The target is an Rrf2 family transcriptional regulator from Halobacteriovoraceae.

Target sequence: MKKNSRTSVAIHSVLHLSMMDRPVTSEELGQCQNTNPVMIRRILGDLKKAEIVDSEKGHGGGWILLKSPKAITFQDIFMALNDSLLPSPIELDEGENCLIMKEICSTMDEFLDEAEILLAKKLSKITIQSLINQIPKTN

Starting minibinder: PPSLEEIFDQFERLMAFVEEIFSMYRDLRARYRRGELTEEQMREMARELAREFRRFLRFVRELVEDE

The two are predicted to dock like this:
Amino acid sequence: MKKNSRTSVAIHSVLHLSMMDRPVTSEELGQCQNTNPVMIRRILGDLKKAEIVDSEKGHGGGWILLKSPKAITFQDIFMALNDSLLPSPIELDEGENCLIMKEICSTMDEFLDEAEILLAKKLSKITIQSLINQIPKTN
Amino acid sequence: PPSLEEIFDQFERLMAFVEEIFSMYRDLRARYRRGELTEEQMREMARELAREFRRFLRFVRELVEDE
Repeated sequence: MKKNSRTSVAIHSVLHLSMMDRPVTSEELGQCQNTNPVMIRRILGDLKKAEIVDSEKGHGGGWILLKSPKAITFQDIFMALNDSLLPSPIELDEGENCLIMKEICSTMDEFLDEAEILLAKKLSKITIQSLINQIPKTN
Repeated sequence: PPSLEEIFDQFERLMAFVEEIFSMYRDLRARYRRGELTEEQMREMARELAREFRRFLRFVRELVEDE
């Protein structure tokens, strides 16, 4: 739940920035999404570390995109906020001596790795521009 | 191309599937640690987990093939 909530805020923020030709403050982004500006700053800070956005300081400052919406994928945004698309591997008991339990954990890791690769490939094809293109025209 | 709502709906369904499988694993581990399982019972539960993971991977493949 929280990973999806953070990712949703990030994607909507990037969509908002892509539609504006000026810096947008955390307060404005938060109001548009009914989200605390402190949470916005944390999420956008992660996107900044990933070089998707930047912050401009001073009067009239705020957040801006560093990349074209055509170059920003859903995968890029998700990985800026998370270590992986799927939950962390099941925590293994390092003192575990049972061969059956070890085999189960190994099998689960293999399935999760395969699923992660497939999902990442799919999400890397979904750009912010493609989401923008879905917004209805006013005419 | 899928809508943002469709993407999040699909991801929520995927995460629920993963959590269900993780819950099955945690239950197996808890019973094992309490000494409640024979080796044969553990193997049967492991086979059930493996079946659920194969279903999960099939679900993922269907998601990524839907273009």

All structures and binding outcomes here are computed predictions, untested by experiment.

## Round 1

Binder Leu4 packs against target Ile11, His12, Phe74 and Leu131; Ile21 grazes target Met108, Arg33 pairs with target Asp93, and Val64 meets target Leu118, Leu119 and Lys122. What follows from changing leucine 4 to alanine, isoleucine 21 to aspartate, arginine 33 to lysine and valine 64 to isoleucine?

Prediction: The modelled interface deteriorates sharply, so the starting design remains the current lead. Ala4 keeps only Leu131, Asp21 and Lys33 lack steady partners, and Ile64 loses Leu119. Lost hydrophobic packing probably contributes.

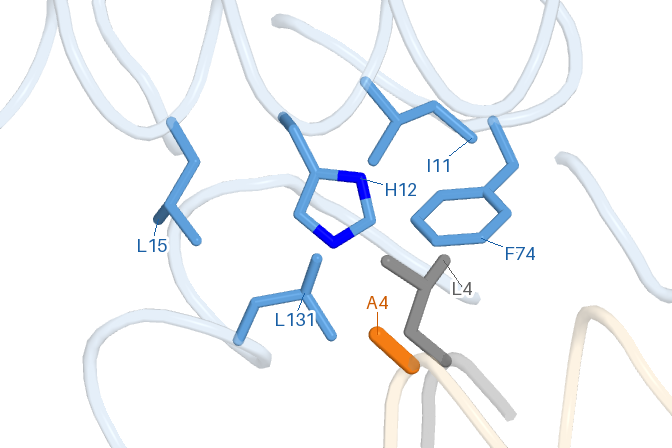
Leucine 4 (gray) to alanine (orange), with target residues including Ile11, Phe74 and Leu131 in blue. Throughout, dashed lines are the polar contacts of just the one model drawn; the description keeps to bonds found in a majority of the models.

## Round 2

Binder Glu12 grazes target Asn4 and Arg33 pairs with target Asp93. Phe22 and Phe53 share target Met108 and Leu112, among other partners. How do glutamate 12 to lysine, phenylalanine 22 to tyrosine, arginine 33 to lysine and phenylalanine 53 to alanine fare?

Prediction: The design is predicted to bind more tightly and becomes the current lead. Lys33 keeps the salt bridge, Tyr22 loses Met108, and binder Ala53 and Val18 meet target Phe111. Less bulk at 53 may let the helices settle differently, though no substitution is isolated.

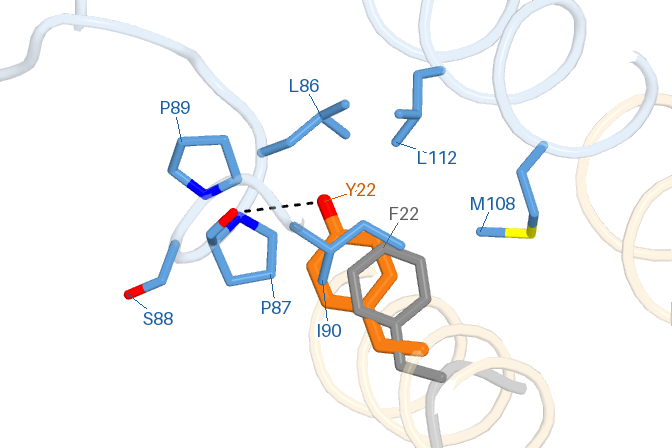
Phenylalanine 22 to tyrosine, beside target Pro87, Ile90 and Leu112.

## Round 3

Binder Phe8 contacts target Thr7, Ser8 and Ile11, and Tyr32 contacts target Glu96, Cys98 and Met101. Glu19 and Glu67 meet target Pro87 and Lys122, respectively. What about phenylalanine 8 to leucine, glutamate 19 to leucine, tyrosine 32 to serine and glutamate 67 to lysine?

Prediction: The set is computed to be unfavorable. Leu8 retains only Ser8, Ser32 only Met101, and position 67 loses its salt bridge. The smaller side chains at 8 and 32 probably cover too little surface.

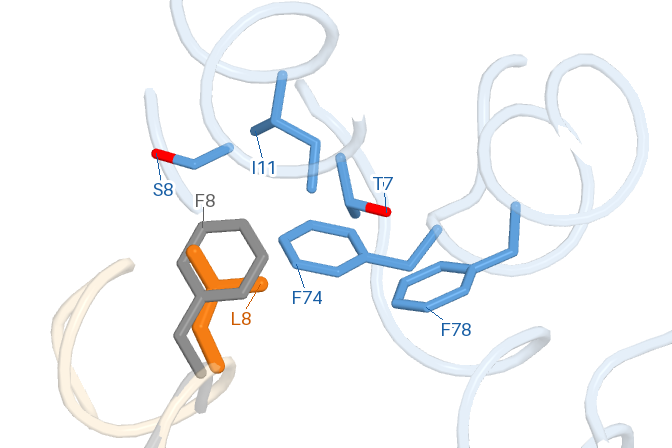
Phenylalanine 8 to leucine, near target Thr7, Ser8 and Ile11.

## Round 4

Binder Glu39 rests on target Ile100, and Ala50 skims target Thr107. What do glutamate 39 to aspartate and alanine 50 to valine do?

Prediction: They are predicted to destabilize the complex greatly. Val50 engages Thr107, while Asp39 nearly leaves Ile100. Binder Met15, Val18 and Glu19 also lose contacts, suggesting a wider shift in fit.

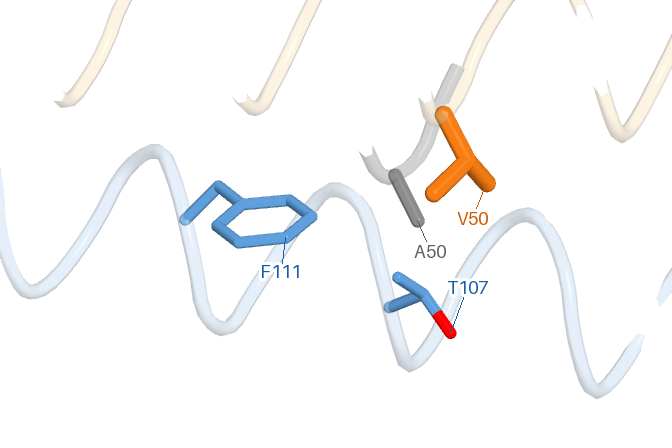
Alanine 50 to valine, with target Thr107 and Phe111.

## Round 5

Binder Tyr32 hydrogen-bonds to target Glu96, and Leu63 leans on target Lys122. How does the interface respond to tyrosine 32 to histidine and leucine 63 to isoleucine?

Prediction: The variant is far inferior by the score. His32 keeps the hydrogen bond with less packing, and Ile63 hardly reaches Lys122. These modest changes do not explain so large a decline.

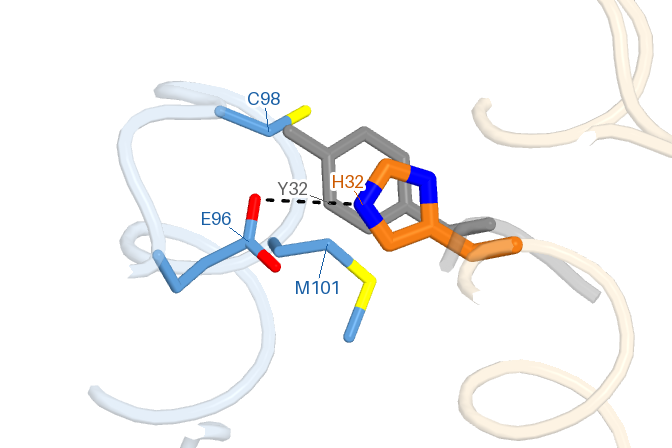
Tyrosine 32 to histidine, beside target Glu96, Cys98 and Met101.

## Round 6

Binder Leu4 and Phe8 both sit against the target helix carrying Ile11. What comes of leucine 4 to tryptophan and phenylalanine 8 to asparagine?

Prediction: Binding is predicted to be much weaker. Trp4 meets target Ser8, Ile11 and Phe74 but gives up His12 and Leu131, and Asn8 has no lasting partner. A small polar amide seems a poor replacement for the ring.

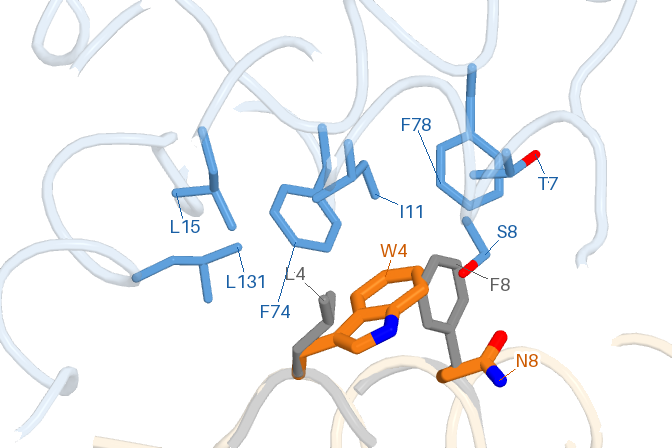
Leucine 4 to tryptophan and phenylalanine 8 to asparagine, near target Ser8, Ile11 and Phe74.

## Round 7

The same binder pair also covers target Thr7, Ser8, His12, Phe74 and Leu131. What about leucine 4 to proline and phenylalanine 8 to tryptophan?

Prediction: The modelled interface deteriorates greatly. Pro4 meets target Leu131 and Gln134, Trp8 meets target Ile11 and Phe74, and binder Pro2 loses its backbone hydrogen bond to Gln134. Proline lacks leucine's reach and may reshape the start of the helix.

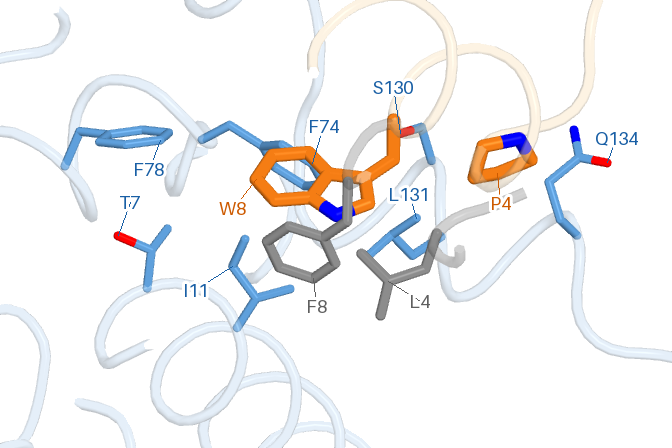
Leucine 4 to proline and phenylalanine 8 to tryptophan, with target Ile11, Phe74 and Gln134.

## Round 8

Binder Lys12, Leu14 and Ala50 only brush the target, whereas Arg61 pairs with target Glu114 and lies against Leu118. How do lysine 12 to histidine, leucine 14 to methionine, alanine 50 to threonine and arginine 61 to serine fare?

Prediction: Together they are computed to be highly unfavorable. Met14 engages target Leu119, but Ser61 trades both partners for a backbone hydrogen bond to target Lys122. Losing arginine's charge and reach may contribute.

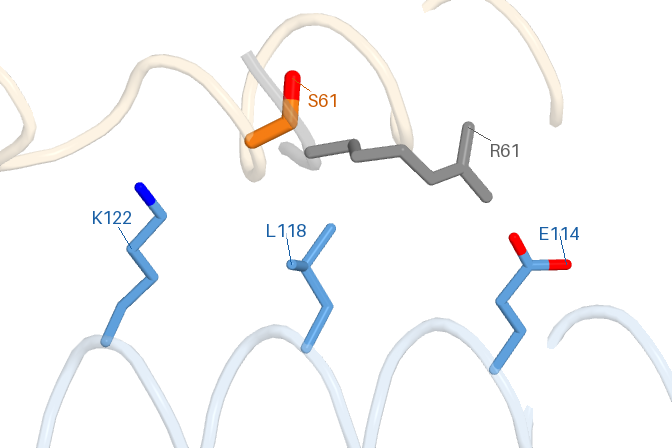
Arginine 61 to serine, near target Glu114, Leu118 and Lys122.

## Round 9

Binder Lys12 and Arg26 make glancing contact with target Met1 and Ile90, respectively. What follows from lysine 12 to aspartate and arginine 26 to tyrosine?

Prediction: The modelled interface improves, and both substitutions enter the current lead. Asp12 hydrogen-bonds to target Asn4, while Tyr26 covers target Ile90 and bonds to the Glu91 backbone. Binder Tyr22 and Tyr25 gain bonds to the backbone of target Ser88 and Asp93. Tyrosine plausibly suits this loop, which offers both nonpolar side chains and free backbone groups, but either substitution could drive the gain.

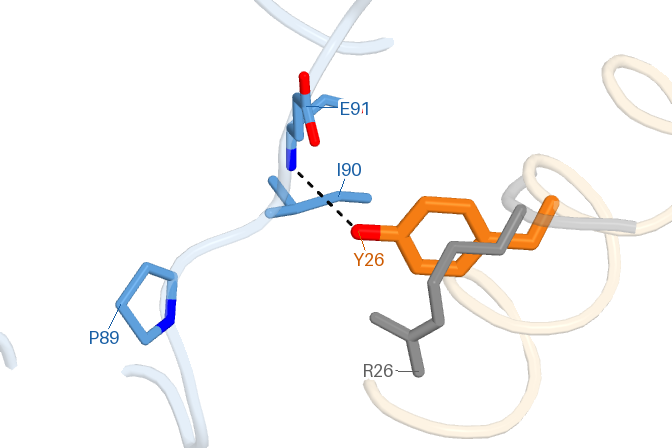
Arginine 26 to tyrosine, beside target Pro89, Ile90 and Glu91.

## Round 10

Binder Met15 nestles among target Leu86, Pro87 and Leu119, and Ala53 touches target Phe111. What do methionine 15 to arginine and alanine 53 to isoleucine do?

Prediction: This design is predicted to bind more weakly than the current lead. Ile53 keeps Phe111, while Arg15 turns to target Asp83, Ser84 and Leu85. Its new salt bridge may not repay the lost nonpolar packing.

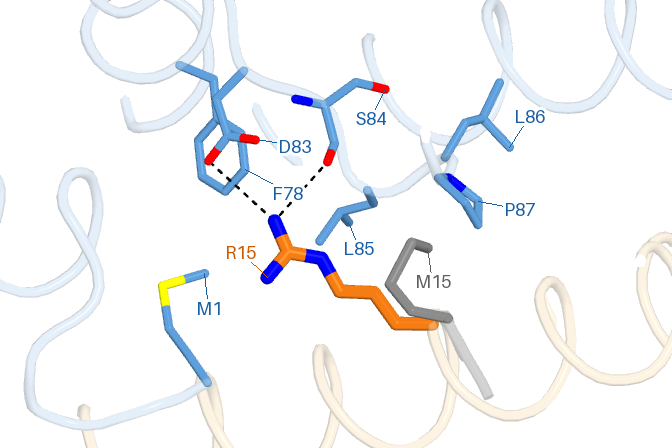
Methionine 15 to arginine, with target Asp83, Ser84 and Leu85.

## Round 11

Binder Tyr26 engages target Ile90 and Glu91, while Leu49, Ala53 and Leu63 touch target Met108, Phe111 and Lys122, respectively. What about tyrosine 26 to tryptophan, leucine 49 to histidine, alanine 53 to asparagine and leucine 63 to phenylalanine?

Prediction: The result is inferior by the score. Trp26 loses the Glu91 hydrogen bond, and Phe63 moves to target Leu119. His49 and Asn53 keep their nonpolar partners, probably at a cost for burying polar groups.

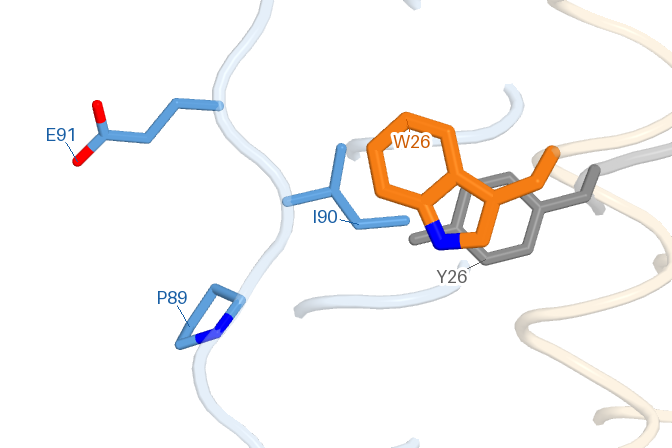
Tyrosine 26 to tryptophan, near target Pro89, Ile90 and Glu91.

## Round 12

Binder Asp12 bonds to target Asn4. Tyr25 lies among target Ile90, Leu92, Ile104 and Met108 and bonds to the Asp93 backbone. What comes of aspartate 12 to glutamate and tyrosine 25 to arginine?

Prediction: Strong destabilization of the complex is predicted. Both hydrogen bonds disappear, although Arg25 forms a salt bridge with target Asp109. This largely hydrophobic site appears to fit tyrosine better.

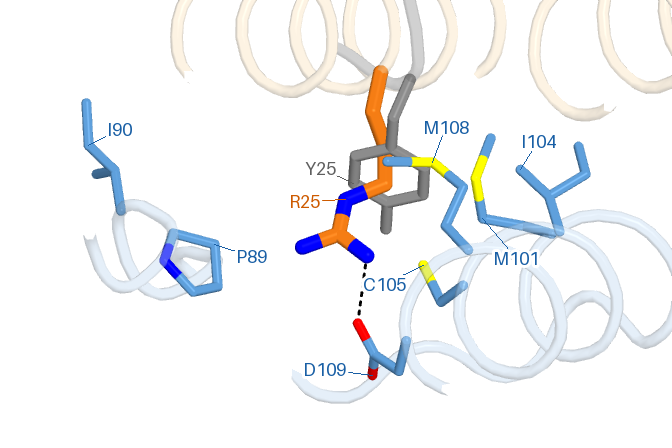
Tyrosine 25 to arginine, among target Ile90, Met108 and Asp109.

## Round 13

Binder Tyr25 spans the target's Ile90 loop and Met108 helix. Leu14 touches target Lys122, Arg43 target Ile100, and Val60 target Leu118 and Leu119. How do leucine 14 to tyrosine, tyrosine 25 to tryptophan, arginine 43 to phenylalanine and valine 60 to alanine fare?

Prediction: The modelled interface deteriorates severely. Tyr14 bonds to the backbone of target Ala115, but Trp25 leaves the loop, Phe43 disengages and Ala60 loses Leu119. The losses probably add up.

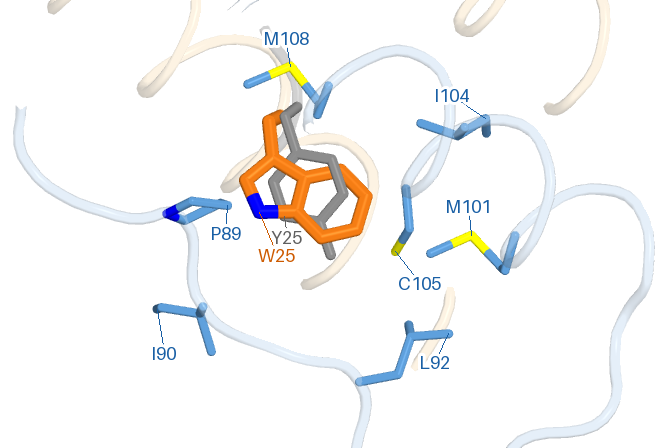
Tyrosine 25 to tryptophan, with target Met101, Ile104 and Met108.

## Round 14

Binder Tyr25 and Lys33 both hold target Asp93; Phe8 covers target Thr7, Ser8 and Ile11, and Ala53 target Phe111. What follows from phenylalanine 8 to methionine, tyrosine 25 to isoleucine, lysine 33 to phenylalanine and alanine 53 to proline?

Prediction: The combination is computed to be very unfavorable. Both links to Asp93 vanish, and Met8 shifts toward target Asn4 and Phe78. Pro53 adds target Met108 but may distort the binder's second helix.

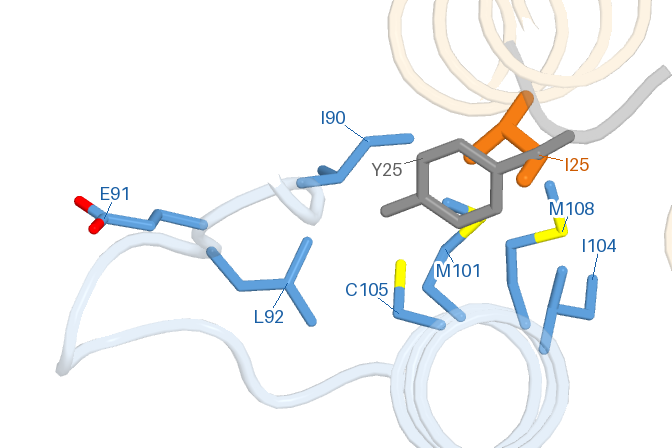
Tyrosine 25 to isoleucine, beside target Ile90, Ile104 and Met108.

## Round 15

Binder Phe11 rests against target Phe78, and Met15 against target Leu86, Pro87 and Leu119. What do phenylalanine 11 to leucine and methionine 15 to arginine do?

Prediction: Much weaker binding is predicted. Both residues leave their partners and meet target Leu85, and binder Tyr22, Tyr25 and Tyr26 lose their bonds to the target backbone. The original packing may help position that loop.

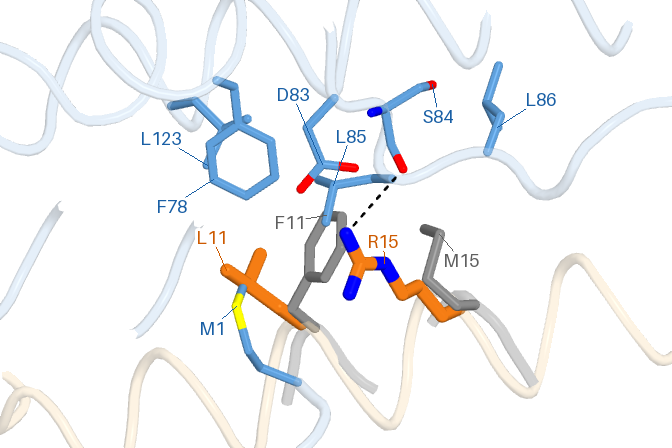
Phenylalanine 11 to leucine and methionine 15 to arginine, near target Phe78, Leu85 and Leu123.

## Round 16

Binder Phe8 covers target Thr7, Ser8 and Ile11, and Ile21 meets target Met108 and Phe111. What about phenylalanine 8 to leucine and isoleucine 21 to lysine?

Prediction: By the score, this is far inferior to the current lead. Leu8 merely grazes Ile11, as Lys21 does Met108. A smaller side chain at 8 and a charge beside nonpolar surface could each contribute.

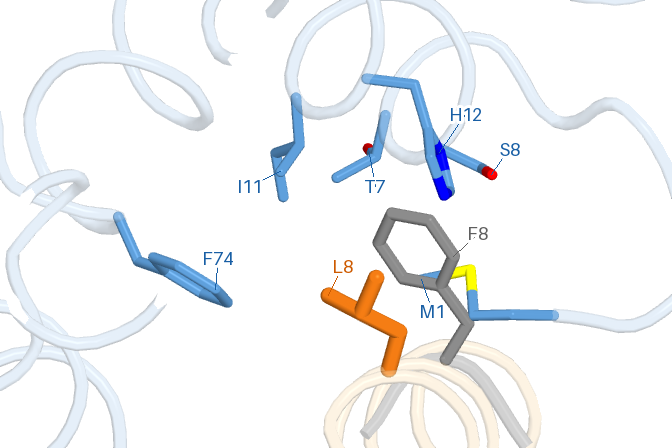
Phenylalanine 8 to leucine, with target Thr7, Ser8 and Ile11.

## Round 17

Binder Arg29 touches target Glu91 and Asp93, while Leu14, Lys33 and Arg43 meet target Lys122, Asp93 and Ile100, respectively. What comes of leucine 14 to tyrosine, arginine 29 to lysine, lysine 33 to arginine and arginine 43 to glutamate?

Prediction: They are predicted to destabilize the complex greatly. Lys29 and Arg33 both pair with Asp93, but Tyr14 moves to target Leu85 and Leu119, and binder Leu4 loses target Ile11 and Phe74. Bulk at 14 may displace the first helix.

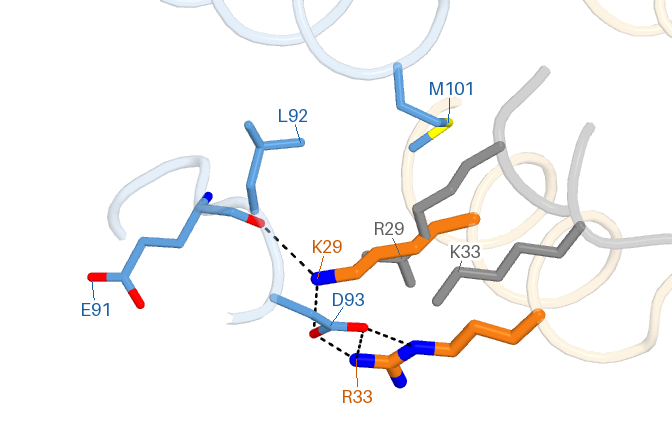
Arginine 29 to lysine and lysine 33 to arginine, near target Glu91, Asp93 and Met101.

## What the target wants

The best design combines rounds 2 and 9, carrying Asp12, Tyr22, Tyr26, Lys33 and Ala53. It is far superior to the start by the score, with a confidently modelled interface.

Final sequence: PPSLEEIFDQFDRLMAFVEEIYSMYYDLRARYKRGELTEEQMREMARELAREARRFLRFVRELVEDE

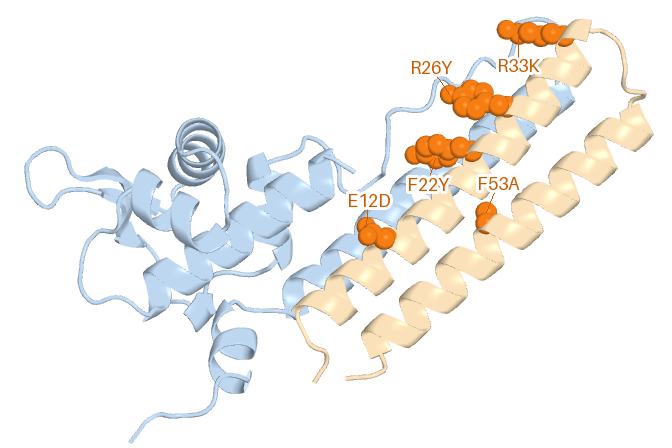
The final complex, with the target pale blue, the binder pale orange and substituted side chains as orange spheres.

The predictions favor a hydrophobic face on the binder's first helix: Leu4 and Phe8 around target Ile11, Phe11 on target Phe78, Met15 beside target Pro87, and Ile21 against target Met108 and Phe111. Along the target loop from Ser88 to Asp93, they favor tyrosines at 22, 25 and 26, combining ring packing with hydrogen bonds to the backbone, and a positive charge at 33. The best model also has aspartate at 12, a small residue at 53, and Val60 and Arg61 against target Leu118.

The predictions disfavor shrinking positions 4, 8 or 32, placing charges at 15, 21 or 25, and enlarging 14 or 50. Because substitutions always come in groups, each of these preferences is an inference.